Interviewer: One aspartate of the target, along with a pair of histidines, hydrogen-bonds to the backbone at the binder's very tip. It belongs to a GntR C-terminal domain-containing protein from Gammaproteobacteria.

The target sequence is: MQEYWNYLDSQLLDWLIDMEKTEHLYQEFLSLRKAIEPEACACAARNATVEQRMQLSALFQEMDRISKGFDHEGWVDADLEFHRLIFISTGNSFFLPFANVLTTMFKSFFHHASKRGTTCIEEHRLIYEAIMAGNAEKARQASEELLNQSDQELEAIQQ

The starting minibinder is: SDDIDYETARALLRLAAFLVRQAFRDDGDGSDERSRRLMRLAPRLAQRAFRYFIDNDRFFFFFAN

Here is the predicted structure of the unmutated complex.
């Protein structure tokens, strides 16, 4: 019995160490997102084509519908596509490599996302509306605000 | 081999973020020669860090934003 309980204590310690490493990597992922995503949002507000704005509108309407339901798996997919489409819509090819890399990392961090209900739809709405209005500074600020919510969620987990 | 460890992945992401911030620090829009070089390098560093994420898919408690 003592060996069994010692084994479980070892397994718990391994999980706690892995969780700490995961949280630190998420912090670095958020730092990278903060460096590039507000600029991509601002650039998309300036440069998105009519077709790209129509695509973003259709996607945001789907995200809004998902946020009111209980389709949390659909939310992760739609959120990923929202961020990807913004990078594509910048009209600046230097953002395109980030579209692929960040969306892949996004899936790695959110593969098993919690079904706890909060989707940050209003923060995404601010980004969407700023891009549709062509307001680059509002788009940048809205993106910064969304990413600050991710910091607050991470800090709460680390408590 | 292509495997990387936790410390290397963390360092690569941190450096990628730093390079992006340098590309946009000066009043430019990231289009000058220096900024273009930084913007080409940064995603390659982030992509290298991606090897660690593929091998260690254990992220259960983060909300998608």
């Amino acid at each position: 019995m003592q060996e069994y309980w010692n084994y479980l204590d070892s397994q718990l310690l391994d999980w706690l160490i892995d969780m700490e490493k995961t949280e630190h990597l998420y912090q670095e992922f958020l730092s990278l997102r903060k460096a590039i995503e507000p600029e991509a949002c601002a650039c998309a507000a300036r440069n998105a084509t009519v077709e790209q704005r129509m695509q973003l509108s259709a996607l945001f309407q789907e995200m809004d519908r998902i946020s009111k339901g209980f389709d949390h798996e659909g939310w992760v997919d739609a959120d990923l596509e929202f961020h990807r489409l913004i990078f594509i819509s910048t009209g600046n090819s230097f953002f395109l490599p980030f579209a692929n890399v960040l969306t892949t990392m996004f899936k790695s961090f959110f593969h098993h996302a919690s079904k706890r209900g909060t989707t940050c739809i209003e923060e995404h709405r601010l980004i969407y509306e700023a891009i549709m209005a062509g307001n680059a500074e509002k788009a940048r600020q809205a993106s910064e605000e969304l990413l600050n919510q991710s910091d607050q969620e991470l800090e709460a987990i680390q408590q | 081999s292509d495997d990387i460890d936790y410390e290397t992945a963390r360092a690569l992401l941190r450096l990628a973020a730093f390079l992006v911030r340098q590309a946009f620090r000066d009043d430019g829009d990231g289009s000058d020669e220096r900024s273009r070089r930084l913007m080409r390098l940064a995603p390659r560093l982030a992509q290298r860090a991606f090897r660690y994420f593929i091998d260690n898919d254990r992220f259960f408690f983060f909300f998608a934003n």

What are we looking at?

Designer: That aspartate is the target's D79, and it meets the end of a tail that follows the binder's two helices. All structures and binding outcomes here are computed, with nothing measured. Each round alters the baseline, the best design so far. Changes are always in the binder, and the residues they touch are the target's.

Interviewer: We begin with A49E and F50E in helix 2. A49 has no lasting contact, while F50 rests on T104.

Designer: The pair is predicted to be very damaging, and no reliable complex emerges. Adjacent negative charges may suit this largely nonpolar surface poorly, though neither change is tested alone.

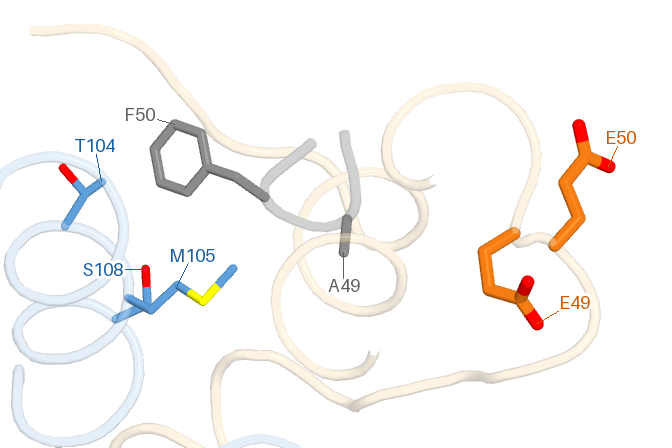
F50E and A49E overlaid on the earlier pose near T104, M105 and S108, with old side chains gray, new ones orange and target residues blue. The close-ups each come from a single predicted structure, whose polar contacts are dashed; the text counts only contacts that most of the models share.

Interviewer: What about R40Y, D57V and R58T? R40 in helix 2 lies against F94. In the tail, D57 grazes H111 and H112, and R58 forms a salt bridge with D18.

Designer: These are predicted to be tolerated, with no real gain, so the baseline stays. Y40 makes no steady contact, V57 brushes T22 and T58 brushes H112. Both arginines' contacts seem dispensable.

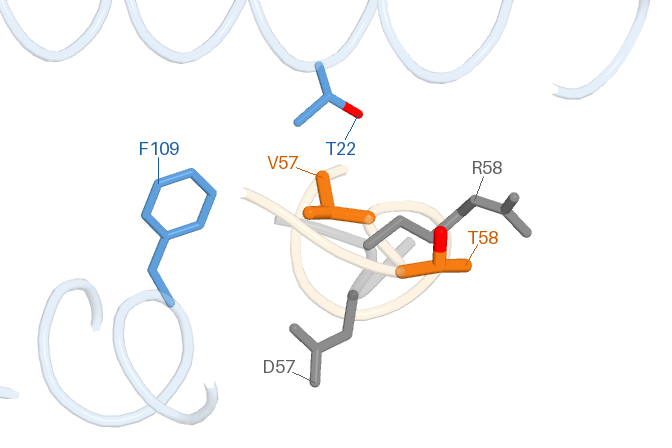
D57V and R58T near T22 and F109, with the old binder overlaid on the new pose.

Interviewer: Next are F24Q and R40T. F24, in helix 1, packs against I36, E39 and F95, and R40 against F94.

Designer: That is expected to hurt. Q24 hydrogen-bonds to the A35 backbone and still touches E39, but leaves I36 and F95, while T40 loses F94. Since replacing R40 was tolerated before, the missing ring at 24 is the likelier cause.

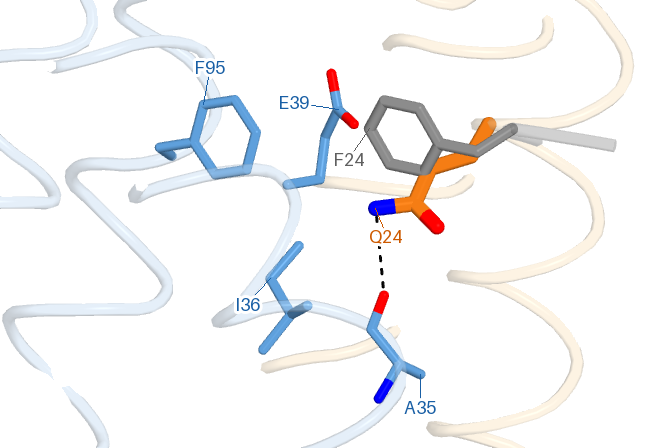
F24Q beside A35, I36, E39 and F95.

Interviewer: And A16V with F60A? A16 in helix 1 only skims L32, and F60 in the tail skims H112, A113 and S114.

Designer: Severe damage is predicted, with no dependable pose. Such faint contacts don't explain it.

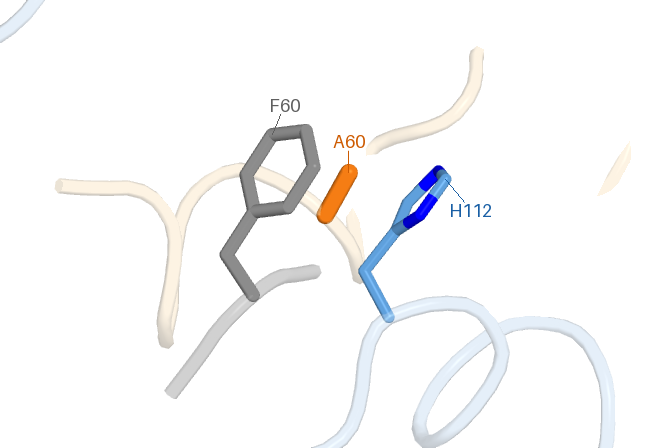
F60A near H112, overlaid on the earlier pose.

Interviewer: F61P alters a tail residue that just grazes I157.

Designer: This one is expected to help, and it becomes the baseline. P61 makes a backbone hydrogen bond with S114. The binder's F60 now bonds to the F109 backbone and packs on F110, although F62 leaves Y26. Proline restricts the backbone, which may favor a tail shape that fits here.

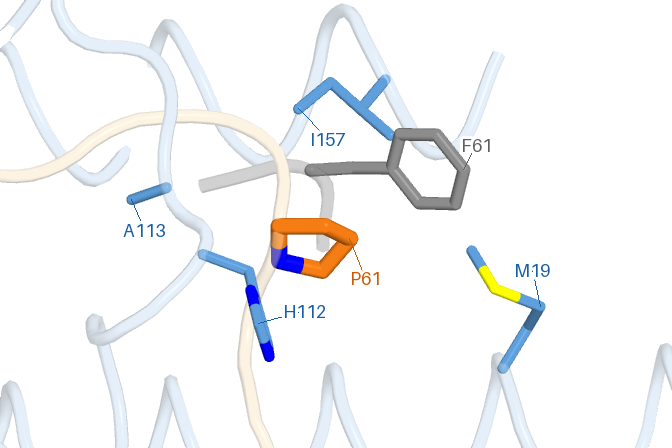
F61P with M19, H112, A113 and I157.

Interviewer: Then Y6H and F62Y. Y6 in helix 1 touches K21 and L25 and hydrogen-bonds to H24. F62 sits against M19 and I157.

Designer: Together they are predicted to be damaging. H6 keeps the packing but loses the hydrogen bond. Y62 lies against Y26, L154 and I157, and the binder's F63 shifts toward H72, W75 and T118. Either the lost bond or the rearranged tail could be responsible.

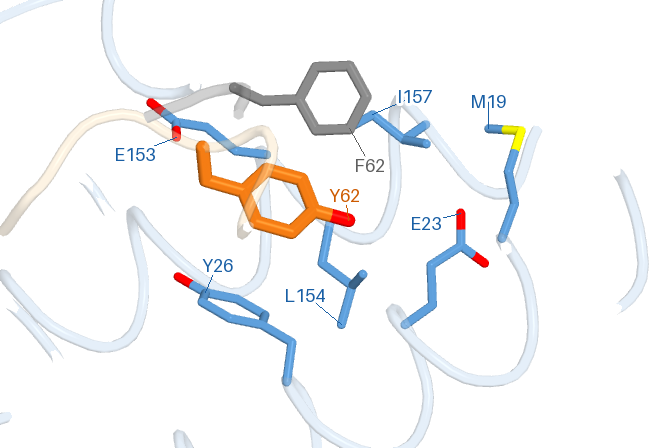
F62Y among M19, E23, Y26, E153, L154 and I157.

Interviewer: How about A46P, F50Y and F53L in helix 2? A46 lightly touches L32, V101 and M105. F50 contacts T104, M105 and S108, and F53 contacts L25 and F109.

Designer: They are expected to hurt badly, leaving no credible complex. Proline inside a helix is a natural suspect because it interrupts backbone hydrogen bonding, but the altered aromatics may also matter.

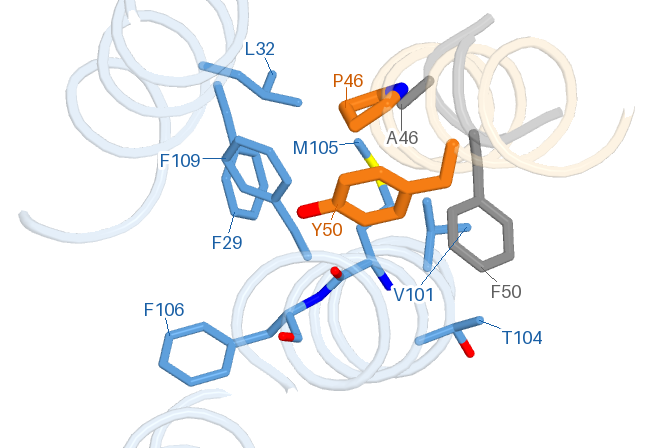
F50Y and A46P overlaid on the earlier pose near F29, L32, V101, T104, M105 and F109.

Interviewer: Take P43E, D57G and R58F. P43 in helix 2 rests on P97 and F98, and D57 has no stable partner. R58 pairs with D18 but sits near the positive K21.

Designer: The set is predicted to be advantageous and is carried forward. E43 packs against P97, N100 and V101 and hydrogen-bonds to N100. G57 stays free, while F58 settles against K21, T22, L25 and F109. Relief of charge repulsion, added packing and a more regular helix could each contribute.

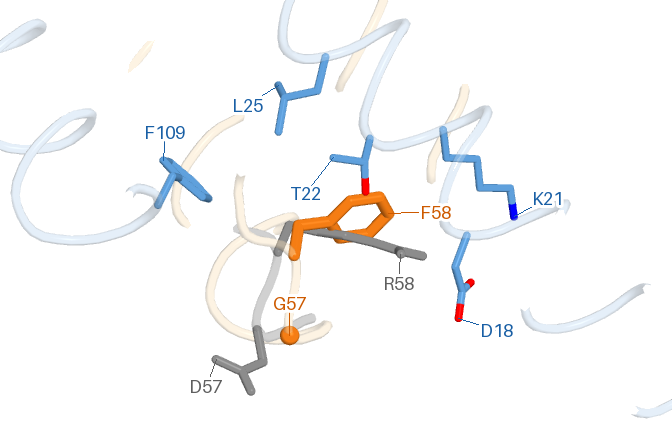
R58F and D57G with D18, K21, T22, L25 and F109.

Interviewer: Now R14F, F50K and F63W. R14 in helix 1 forms a salt bridge with E28. F50 touches V101, T104, M105 and F109. F63 lies along H72 and the S114 to T119 loop, bonding to the R116 backbone.

Designer: Heavy damage is predicted, and the binder finds no trustworthy placement. The changes remove a salt bridge, put charge on a nonpolar patch and enlarge a well-surrounded ring. Any of those might suffice.

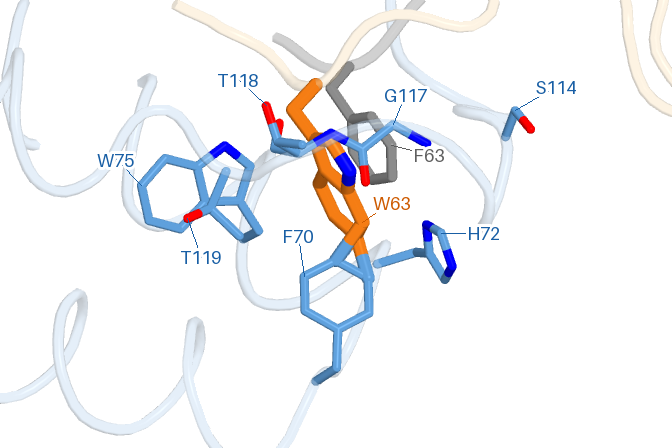
F63W near F70, H72, W75, S114, G117, T118 and T119.

Interviewer: What of F24Y and G28P? F24 now touches I36, E39 and F94. G28, between the helices, has no regular contact.

Designer: We expect these to help, and they join the baseline. Y24 keeps the ring's packing and adds a hydrogen bond to E39, which suits a spot where nonpolar surface meets an acid. P28 stays off the target but may stiffen the turn, so the credit can't be assigned.

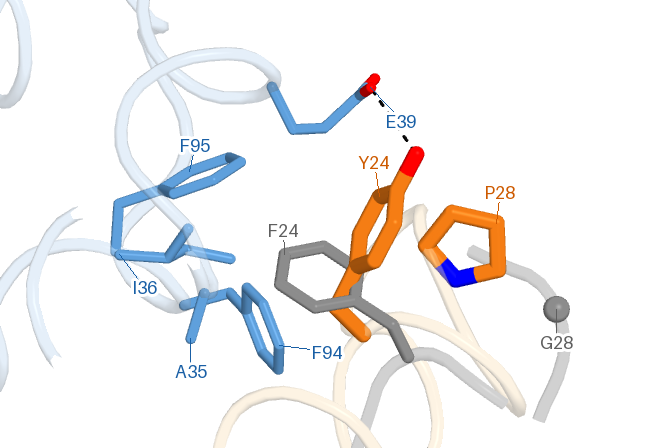
F24Y and G28P with A35, I36, E39, F94 and F95.

Interviewer: Consider A23K and F63Y. A23 in helix 1 packs on F94, and F63 still lies along H72 and the K115 to T119 loop.

Designer: They are predicted to be highly damaging, with no convincing pose. Lysine may crowd F94, or the added hydroxyl may not fit at 63.

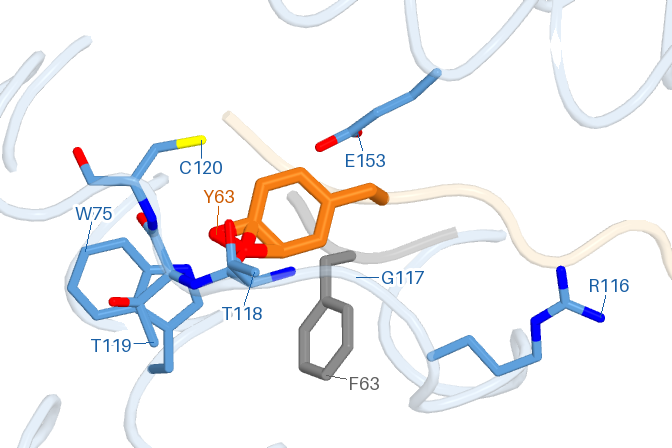
F63Y near W75, R116, G117, T118, T119, C120 and E153.

Interviewer: L13N comes alone. L13, in helix 1, lies against E28 and F29.

Designer: It is expected to hurt greatly, as no reliable arrangement remains. Asparagine is polar and a poor helix former, so it could undermine both the packing and the helix itself.

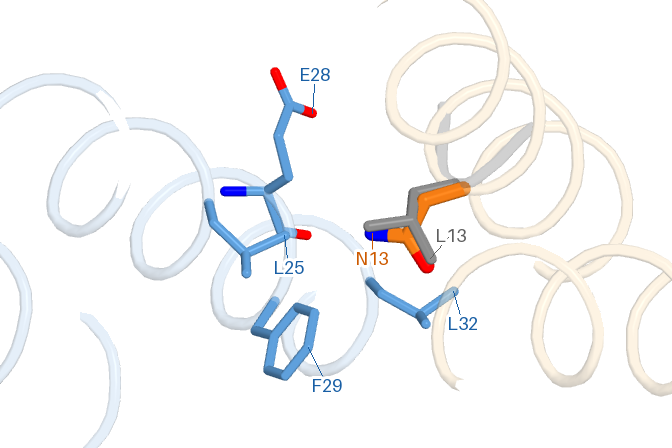
L13N overlaid on the earlier pose by L25, E28, F29 and L32.

Interviewer: And next door, R14Q? R14 packs against E28 and forms that salt bridge.

Designer: It is predicted to be damaging, though a complex still forms. Q14 touches E28 and hydrogen-bonds to it, while the binder's F62 loses R116. A neutral hydrogen bond apparently can't replace the charge pairing.

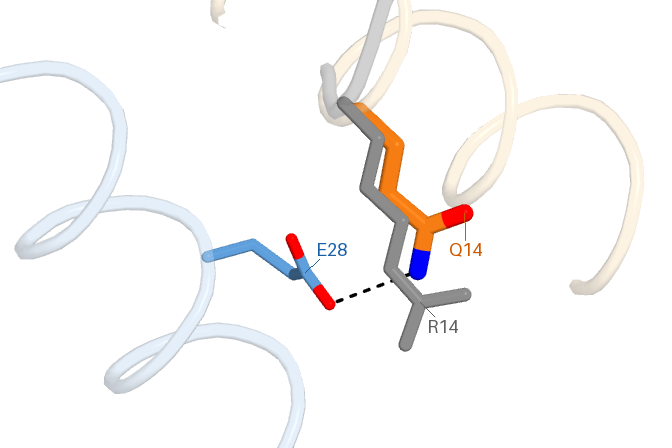
R14Q beside E28.

Interviewer: Then R10K and V20R, both in helix 1. R10 touches H24 and also forms a salt bridge with E28. V20 sits on A35 and I36.

Designer: Expect these to hurt severely, with no dependable complex. Lysine keeps the charge, so the likelier culprit is a long, charged arginine at valine's compact nonpolar spot.

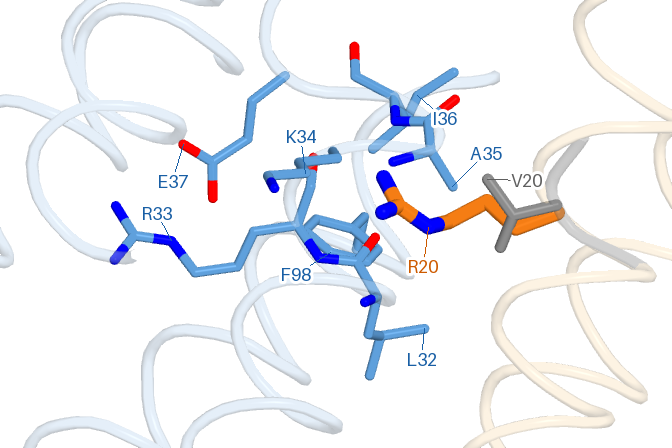
V20R overlaid on the earlier pose near L32, R33, K34, A35, I36, E37 and F98.

Interviewer: What about G30V, F60K and F62L? G30, between the helices, grazes N92 and F94. F60 now nestles among T22, L25, Y26, F29, F109 and F110, with backbone bonds to F109 and S114. F62 touches Y26, R116, L154 and I157.

Designer: The combination is predicted to be very damaging and yields no credible pose. Lysine in that aromatic pocket looks costly, though the other changes may add to it.

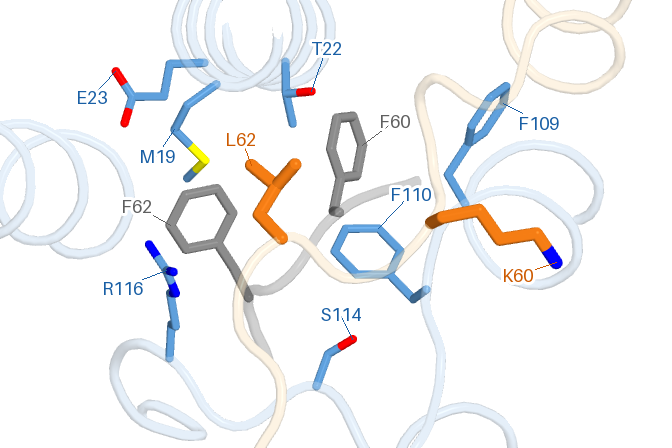
F62L and F60K overlaid on the earlier pose near M19, T22, E23, F109, F110, S114 and R116.

Interviewer: And A23G with F60V? A23 rests on F94, and F60 occupies that same pocket.

Designer: These are expected to hurt badly, again without a reliable complex. Valine probably underfills the pocket, and glycine may loosen helix 1.

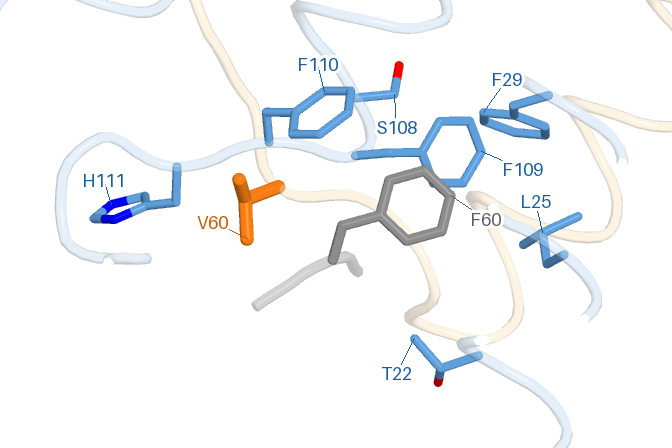
F60V overlaid on the earlier pose among T22, L25, F29, S108, F109, F110 and H111.

Interviewer: Which design comes out best?

Designer: The one carrying F24Y, G28P, P43E, D57G, R58F and F61P. Its interface is confidently modelled, and it is predicted to bind far better than the start.

Its sequence is: SDDIDYETARALLRLAAFLVRQAYRDDPDGSDERSRRLMRLAERLAQRAFRYFIDNGFFFPFFAN

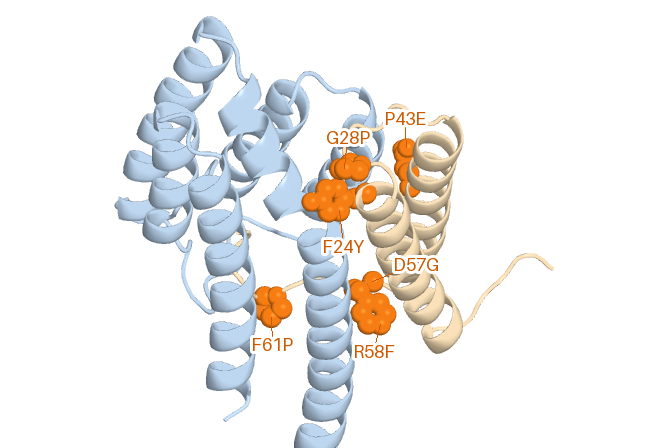
The final complex, with the target pale blue, the binder pale orange and side chains that differ from the start as orange spheres.

Interviewer: So what does this target want from a binder?

Designer: In helix 1, the predictions favor arginines at 10 and 14 facing the target's E28, nonpolar side chains at 13 and 20, alanine at 23, and tyrosine at 24 reaching E39. In helix 2, they favor glutamate at 43 near N100 and phenylalanines at 50 and 53 around F109.

In the tail, they favor proline at 61 among phenylalanines at 58, 60, 62 and 63. The binder's untested N65 reaches the target's D79, H83 and H124.

They argue against making 13 polar or 14 neutral. They also disfavor charge at 20, 50 or 60, a smaller residue at 60 and a larger one at 63, though those lessons come from combined changes and are less certain.